The target was a 4'-phosphopantetheinyl transferase domain-containing protein from Lachnospiraceae, and the binder was a 73-residue, three-helix minibinder.

Target sequence: MPTIYYAYYTPISDSISAISSQEHNLGHTLLLQGLQDLFQLSFSPEELEQALKTDANGKPYLPDHPEICFNITHCDQLAACVFHDRPIGIDAEFPGYYPDVLVDRALSESEKDFLQSHNADLPENREWFYRLWTLKEAYVKKYGIGVDTDLTDFSFTFSNVQGTLSVSCSDPAILCYQTNLNHGHILSVCYEGPEPSVKLVSCSQQHVPPR

Starting binder sequence: MSELTRRMLKFYKAMLIIARLEKKEGETEDDVHDFVADLLRKIYKELVGDSEEAIEEIERAIKFFEEAEKYMD

Predicted complex (target, then binder):
Amino acid sequence: MPTIYYAYYTPISDSISAISSQEHNLGHTLLLQGLQDLFQLSFSPEELEQALKTDANGKPYLPDHPEICFNITHCDQLAACVFHDRPIGIDAEFPGYYPDVLVDRALSESEKDFLQSHNADLPENREWFYRLWTLKEAYVKKYGIGVDTDLTDFSFTFSNVQGTLSVSCSDPAILCYQTNLNHGHILSVCYEGPEPSVKLVSCSQQHVPPR
Amino acid sequence: MSELTRRMLKFYKAMLIIARLEKKEGETEDDVHDFVADLLRKIYKELVGDSEEAIEEIERAIKFFEEAEKYMD
Repeated sequence: MPTIYYAYYTPISDSISAISSQEHNLGHTLLLQGLQDLFQLSFSPEELEQALKTDANGKPYLPDHPEICFNITHCDQLAACVFHDRPIGIDAEFPGYYPDVLVDRALSESEKDFLQSHNADLPENREWFYRLWTLKEAYVKKYGIGVDTDLTDFSFTFSNVQGTLSVSCSDPAILCYQTNLNHGHILSVCYEGPEPSVKLVSCSQQHVPPR
Repeated sequence: MSELTRRMLKFYKAMLIIARLEKKEGETEDDVHDFVADLLRKIYKELVGDSEEAIEEIERAIKFFEEAEKYMD
């Protein structure tokens, strides 16, 4: 079953390099926690650093543990790490400004139509773009850039049944998970089934204090 | 680094993914990075203008983003 560990942090510096280091360290802390909880693997931070490799796309992996698939994302005071026994991708974003070129290059025609109809109804509809975009990024991170995929050639479709938002992908191999975290971040996962659900684990109070 | 520079980093990463997926036969990684850099210059100019200070800021940011990408993940 795919399992997500996530945590927030509060920057103690306004330096971008210091914030980037905090996000990186938080991502590794979540990775360590999930390896221990789910796989009974206890690494020191130094042992983890030695065990990790980076693929051609910059995605970290554990070559000695090919049964452990994971993916890490961080944005704006948040980090998350997802675990699965098959290739998986995760992405998170805090809604804000986005340039029109992302819409043009990343969204299918049906997704553009969906976005335009919702923008007309809600002036702050920047959330819907990021719901689509985080799914696109999760999809790419799951497959890797070596997949011959034009982002405009597949679509995510949202359905609302009695207040429950669900999302599906036109690619039949892909299951989707999306949620809003309490601070307003949108978090998306693309994975291979048959598991119908994803477990979400909050670590903010127990594992990553402010520096 | 400013909030605007952090937003530009997000756009750099997003556009790099798209440019690599759209990469044509005969294009190099340098061609991909040049395309993304030119797009960032255009976006930044539209947001803050093209003063000498603005141009210096985006050029420093692009150089930083390209170096950081070499060591990311």

The site spanned several target helices and loops, including nonpolar residues such as Ile16, Pro99, Leu102, Trp133 and Ile145 and charged ones such as Asp76, Glu93 and Arg105. The starting binder met it mainly through its first helix. All structures and outcomes were computed, not measured, with each change judged by its predicted interface.

Round 1 put glutamate in place of Asp73, which was predicted to be binding-neutral for this binder. At the binder's C-terminus, the aspartate had only grazed target Thr54, Gly58, Lys59 and Pro60, and the glutamate just brushed Gly58. Lengthening so loosely held an acid apparently mattered little, and the starting design remained the current lead.

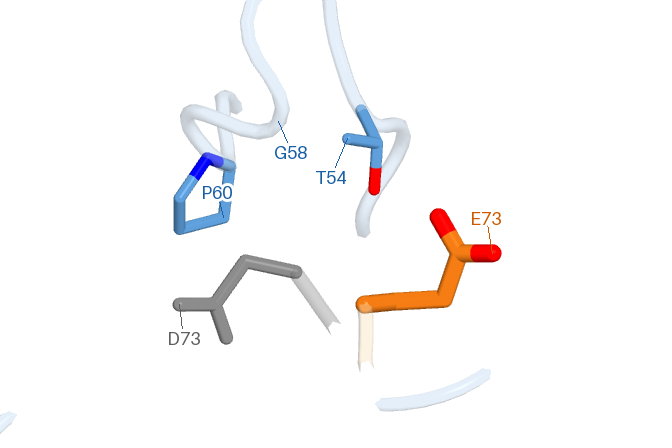
Glutamate in place of Asp73, with the old side chain gray, the new one orange, and target Thr54, Gly58 and Pro60 blue. Here and below, any dashes link polar atoms that lie close in one sampled model; a bond that most other predictions lack is treated as absent in the text.

Round 2 paired leucine in place of Ile18 with arginine in place of Phe35. Its predicted binding was judged equivalent to that of the current lead. In the first helix, leucine lay against target Arg105 and Trp133 just as isoleucine had. In the second, the arginine brought a like charge near target Arg105, which the phenylalanine had only skimmed. Any repulsion seemed small or offset, and neither replacement was kept.

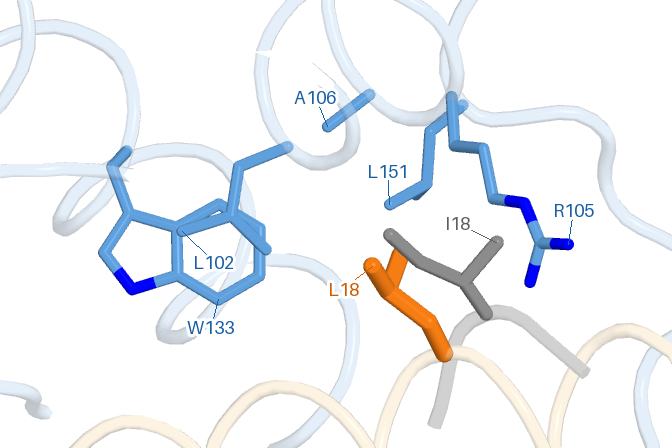
Leucine in place of Ile18, with target Leu102, Arg105, Trp133 and Leu151.

In round 3, the variant with glutamate in place of Phe64 seemed, as modelled, to bind far more strongly than the current lead. The phenylalanine, in the third helix, had made no lasting target contact, whereas the glutamate rested against target Ile16. Elsewhere, binder Lys13 gained a salt bridge to target Glu23 and binder Met1 a backbone hydrogen bond to target Asp14, although some packing on target Val101 was lost. Exchanging a bulky ring for a flexible polar chain may have let the binder settle differently. This variant became the current lead.

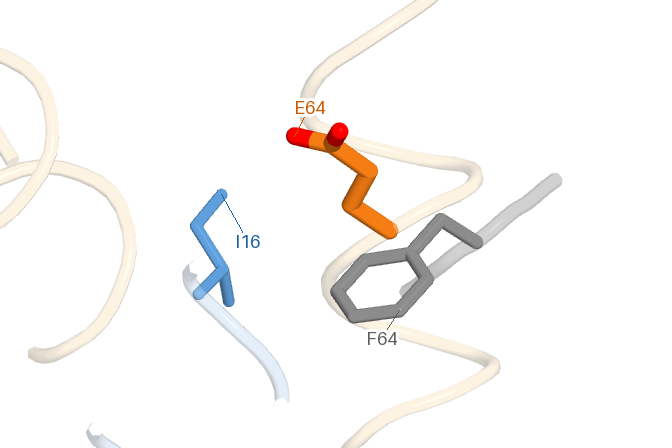
Glutamate in place of Phe64, with target Ile16.

Round 4 combined tyrosine in place of Arg6 with tryptophan in place of Asp73, and left predicted affinity about as it was. The arginine, in the first helix, had hardly reached target Asp76; the tyrosine packed there and hydrogen-bonded to target Glu23 and the backbone of Cys75. The tryptophan leaned on target Gly58 but gave up the aspartate's hydrogen bond to target His74. Gains and losses may have cancelled, and the pair was set aside.

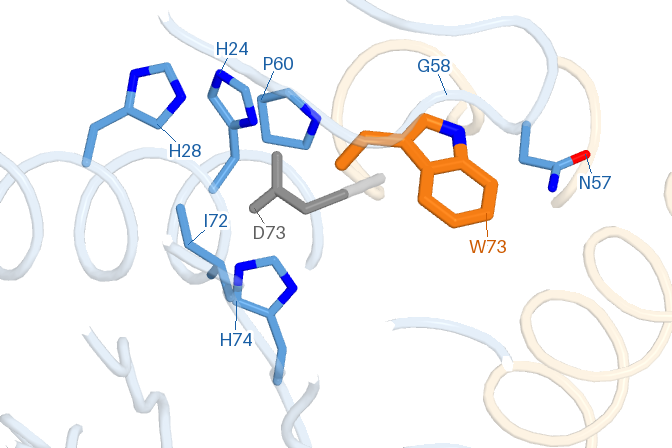
Tryptophan in place of Asp73, with target His24, Asn57, Gly58 and His74.

In round 5, the form with aspartate in place of Arg7 and threonine in place of Lys10 was predicted to perform far better against the target than the current lead. Both positions lay in the first helix. The aspartate kept the arginine's contact with target Gly96, packed against target Tyr97 and hydrogen-bonded to its backbone. The threonine sat against target Tyr130, whereas the lysine had lain on target Glu93. Binder Arg6 also settled onto target Asp76 and Phe94. Shorter side chains may have fitted this surface more closely, though neither could be credited alone. Both were carried forward.

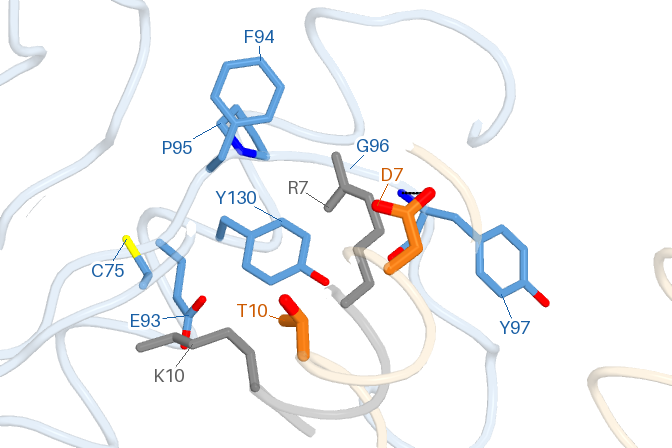
Aspartate in place of Arg7 and threonine in place of Lys10, with target Glu93, Gly96, Tyr97 and Tyr130.

Round 6 put glutamine in place of Ile18, which was predicted to hinder binding severely. The isoleucine had packed against target Arg105 and Trp133; the glutamine left both for target Leu151, and binder Asp7 lost its packing on target Gly96 and Tyr97. Since leucine had been tolerated here, the tryptophan ring and the arginine's hydrocarbon stem probably called for a nonpolar partner. Ile18 stayed.

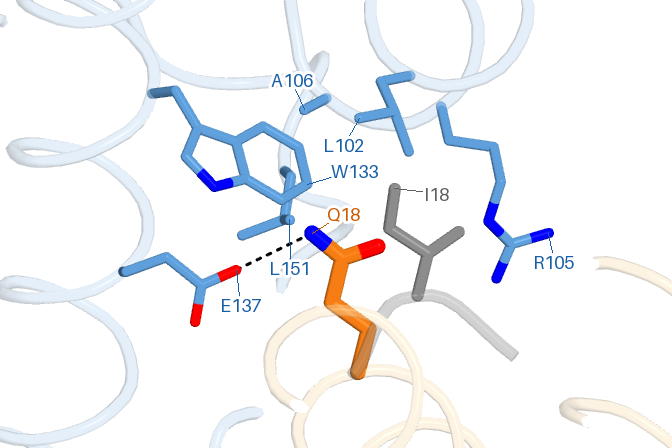
Glutamine in place of Ile18, with target Arg105, Trp133, Glu137 and Leu151.

Round 7 compared glutamine in place of Leu39 with the current lead, and its computed binding was judged better. In that lead the leucine, on the second helix, had no persistent target contact, and the glutamine only brushed target Val101. Binder Asp73 gained a contact with target Thr73. A polar side chain may have suited the rim of the interface, but the contacts did not really explain the gain. The glutamine joined the current lead.

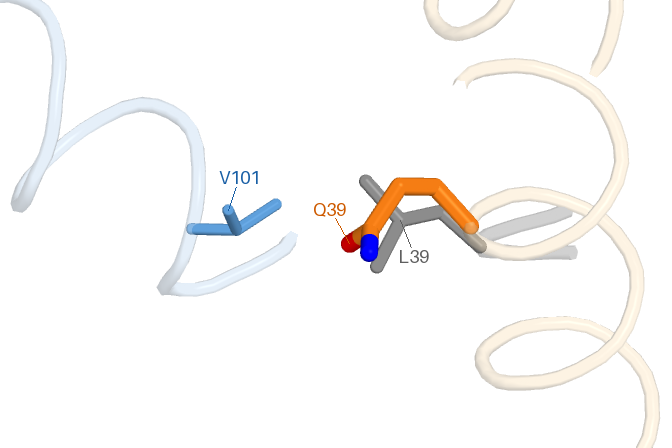
Glutamine in place of Leu39, with target Val101.

In round 8, the variant with glutamate in place of Gln39 and phenylalanine in place of Leu40 appeared in the prediction to bind about as strongly as the current lead. The glutamate grazed target Val101 as the glutamine had, and neither residue at position 40 engaged the target steadily. This fitted the idea that position 39 accepted either an amide or an acid. Neither replacement was retained.

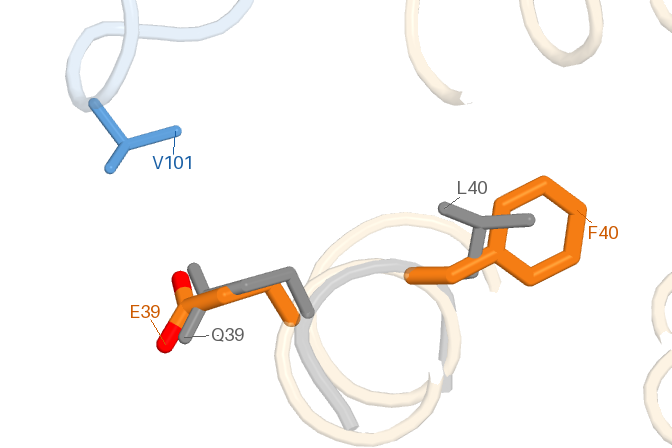
Glutamate in place of Gln39 and phenylalanine in place of Leu40, with target Val101.

Round 9, alanine in place of Asp7, weakened predicted affinity relative to the current lead. The aspartate had lain against target Gly96 and Tyr97, while the alanine reached only Tyr97. A methyl group probably covered too little of this loop and offered nothing polar to its backbone. The aspartate was kept.

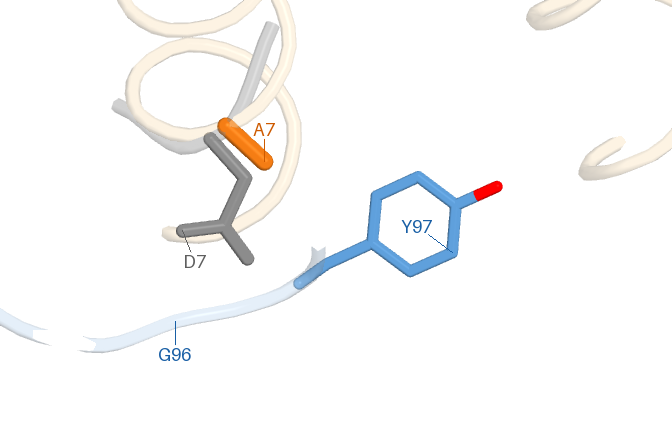
Alanine in place of Asp7, with target Gly96 and Tyr97.

In round 10, the form with tyrosine in place of Ile17 and leucine in place of Phe65 was expected to perform far worse than the current lead. The isoleucine, in the first helix, had touched target Glu137, and the tyrosine extended to Val140 and Ile145 as well. The leucine preserved the phenylalanine's contact with target Ile16. However, binder Asp7 came away from target Gly96 and Tyr97, and binder Phe11 shifted from target Val101 to Tyr97. The larger residue at position 17 may have displaced the helix, but the two effects could not be separated. Both replacements were dropped.

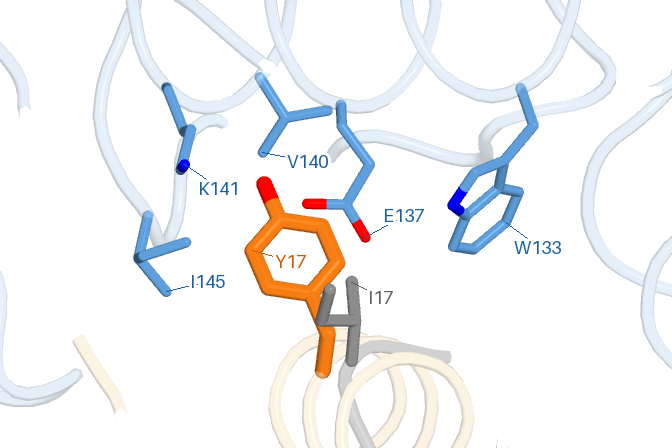
Tyrosine in place of Ile17, with target Trp133, Glu137, Val140 and Ile145.

Round 11 put tyrosine in place of Ala14, which was computed to hinder binding greatly. The alanine, midway along the first helix, had fitted against target Leu102 and Trp133. The tyrosine kept those contacts, reached target Tyr130 and hydrogen-bonded to target Glu93. Yet binder Thr10 lost its place on Tyr130, and binder Leu21 lost target Ile145. The ring probably crowded a space suited to a small residue, so the alanine stayed.

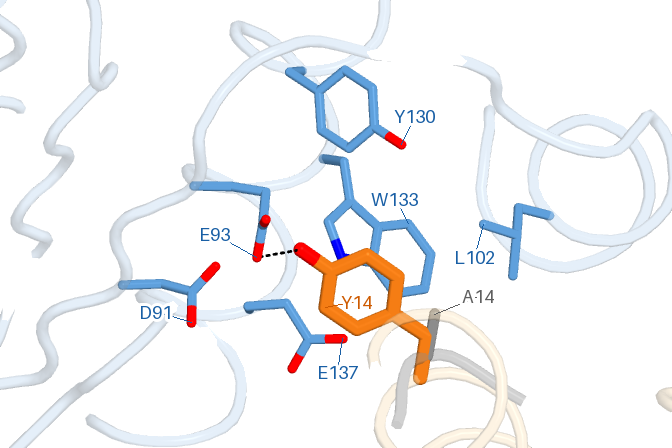
Tyrosine in place of Ala14, with target Glu93, Leu102, Tyr130 and Trp133.

Round 12 set threonine in place of Ala68 against the current lead, and its modelled binding was judged equivalent. From the third helix, the alanine had lightly touched target Ile16, Ser17 and Ser20. The threonine packed more fully on Ile16 and Ser20, while binder Asp73 lost its packing on target Thr73 and His74 and its salt bridge to target Lys141. This looked like an even trade, and the current lead was unchanged.

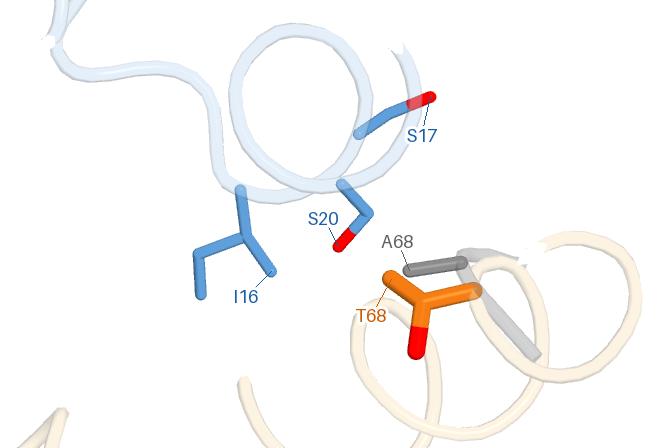
Threonine in place of Ala68, with target Ile16, Ser17 and Ser20.

In round 13, the variant with valine in place of Ile43 seemed, by prediction, to bind about as strongly as the current lead. Both side chains reached from the second helix to target Tyr97 and Pro99. The smaller branched residue was apparently enough to cover those rings, but it was not carried forward.

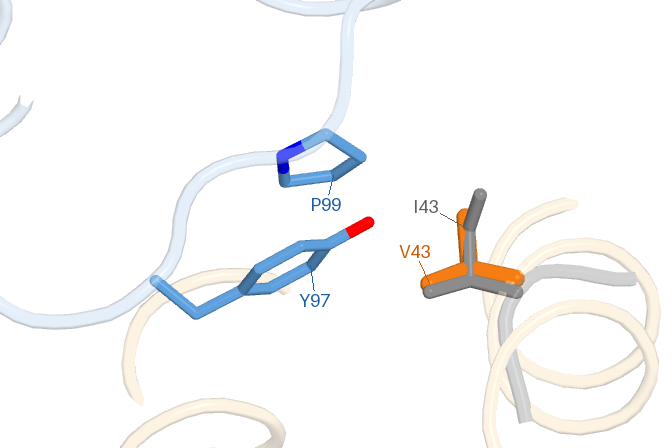
Valine in place of Ile43, with target Tyr97 and Pro99.

Round 14, methionine in place of Leu40, left computed affinity essentially unchanged. Neither side chain had a stable target contact. Binder Ile43 lost its packing on target Tyr97, as did binder Asp73 on target Thr73 and His74, without evident cost. As in round 8, position 40 appeared to accept another large nonpolar residue. The leucine was retained.

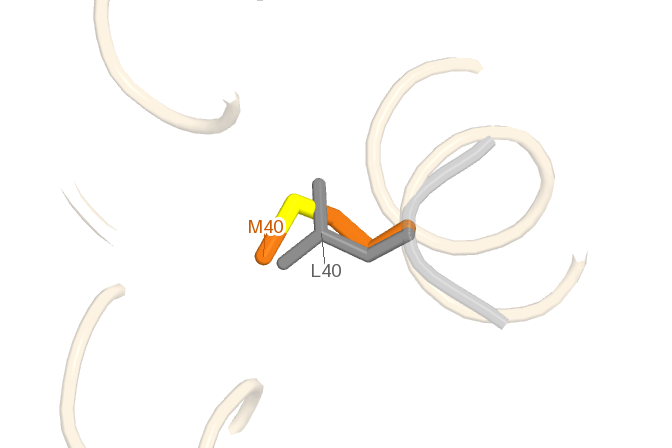
Methionine in place of Leu40, with no target residue near enough to be drawn.

In round 15, the form with valine in place of Leu21 was predicted to perform on a par with the current lead. Near the end of the first helix, the leucine had nestled among target Val140, Ile145, Gly146 and Leu151, sharing a backbone hydrogen bond with Asp148. The valine met only target Ile145 and Thr149, while binder Ile18 gained a contact with target Leu102. That adjustment may have compensated, though the contacts did not fully explain the tolerance. The current lead stood.

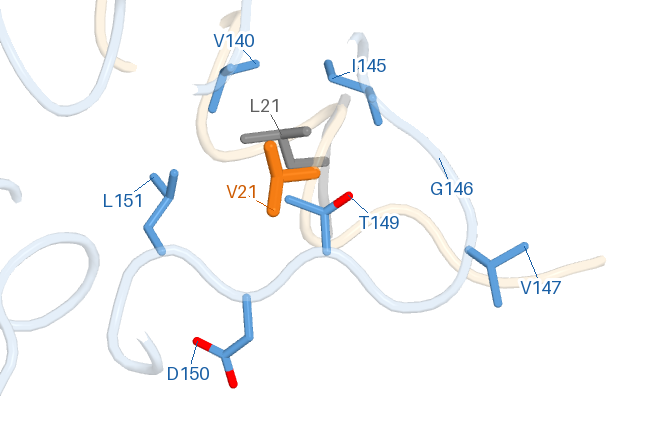
Valine in place of Leu21, with target Val140, Ile145, Thr149 and Leu151.

Round 16 put proline in place of Asp7, which was predicted to hinder binding. The aspartate's packing against target Gly96 and Tyr97 shrank to a glancing touch on Tyr97, and binder Met1 lost target Ile19. Proline can distort a helix, but since alanine had also fared worse, reduced contact with the loop was a plausible shared cause. The replacement was not kept.

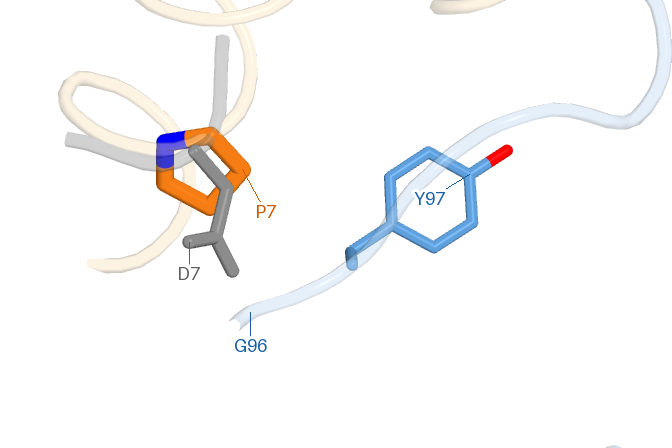
Proline in place of Asp7, with target Gly96 and Tyr97.

The best design overall was the lead from round 7, with aspartate in place of Arg7, threonine in place of Lys10, glutamine in place of Leu39 and glutamate in place of Phe64. Its interface was modelled with confidence, and its predicted binding was far better than that of the start.

Final binder sequence: MSELTRDMLTFYKAMLIIARLEKKEGETEDDVHDFVADQLRKIYKELVGDSEEAIEEIERAIKEFEEAEKYMD

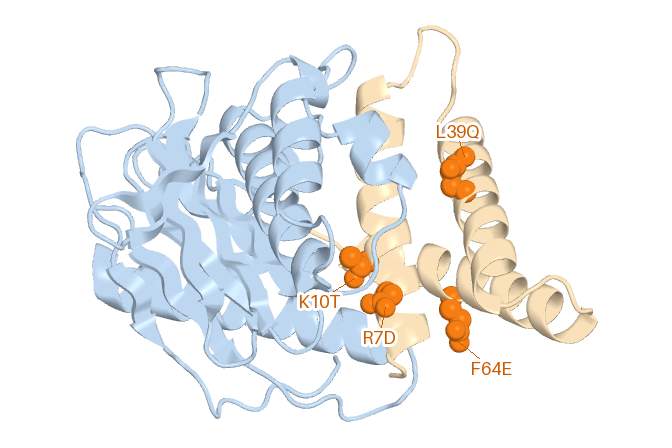
The whole final complex, with the target pale blue, the binder pale orange, and side chains that differ from the start as orange spheres.

For this target, the predictions favored an interface carried by the binder's first helix. Its nonpolar face set Phe11 and Met15 against target Val101 and Leu102, a small residue at position 14 against target Leu102 and Trp133, and isoleucine or leucine at 18 against target Arg105 and Trp133. Leucine or valine served at 21, beside target Ile145. Binder Lys13 and Glu22 formed salt bridges to target Glu23 and Arg105, though neither was varied. Near target Gly96, Tyr97 and Tyr130, aspartate at 7 and threonine at 10 were jointly preferred to long basic side chains.

On the other helices, the predictions favored glutamate at 64 beside target Ile16 and a polar residue at 39, and accepted either isoleucine or valine at 43. Binder positions 40, 68 and 73 tolerated the replacements tried. The predictions argued against a bulky ring at 14, glutamine at 18, alanine or proline at 7, and tyrosine at 17 combined with leucine at 65. Extra local contacts were not favored when the rest of the first helix lost packing alongside them.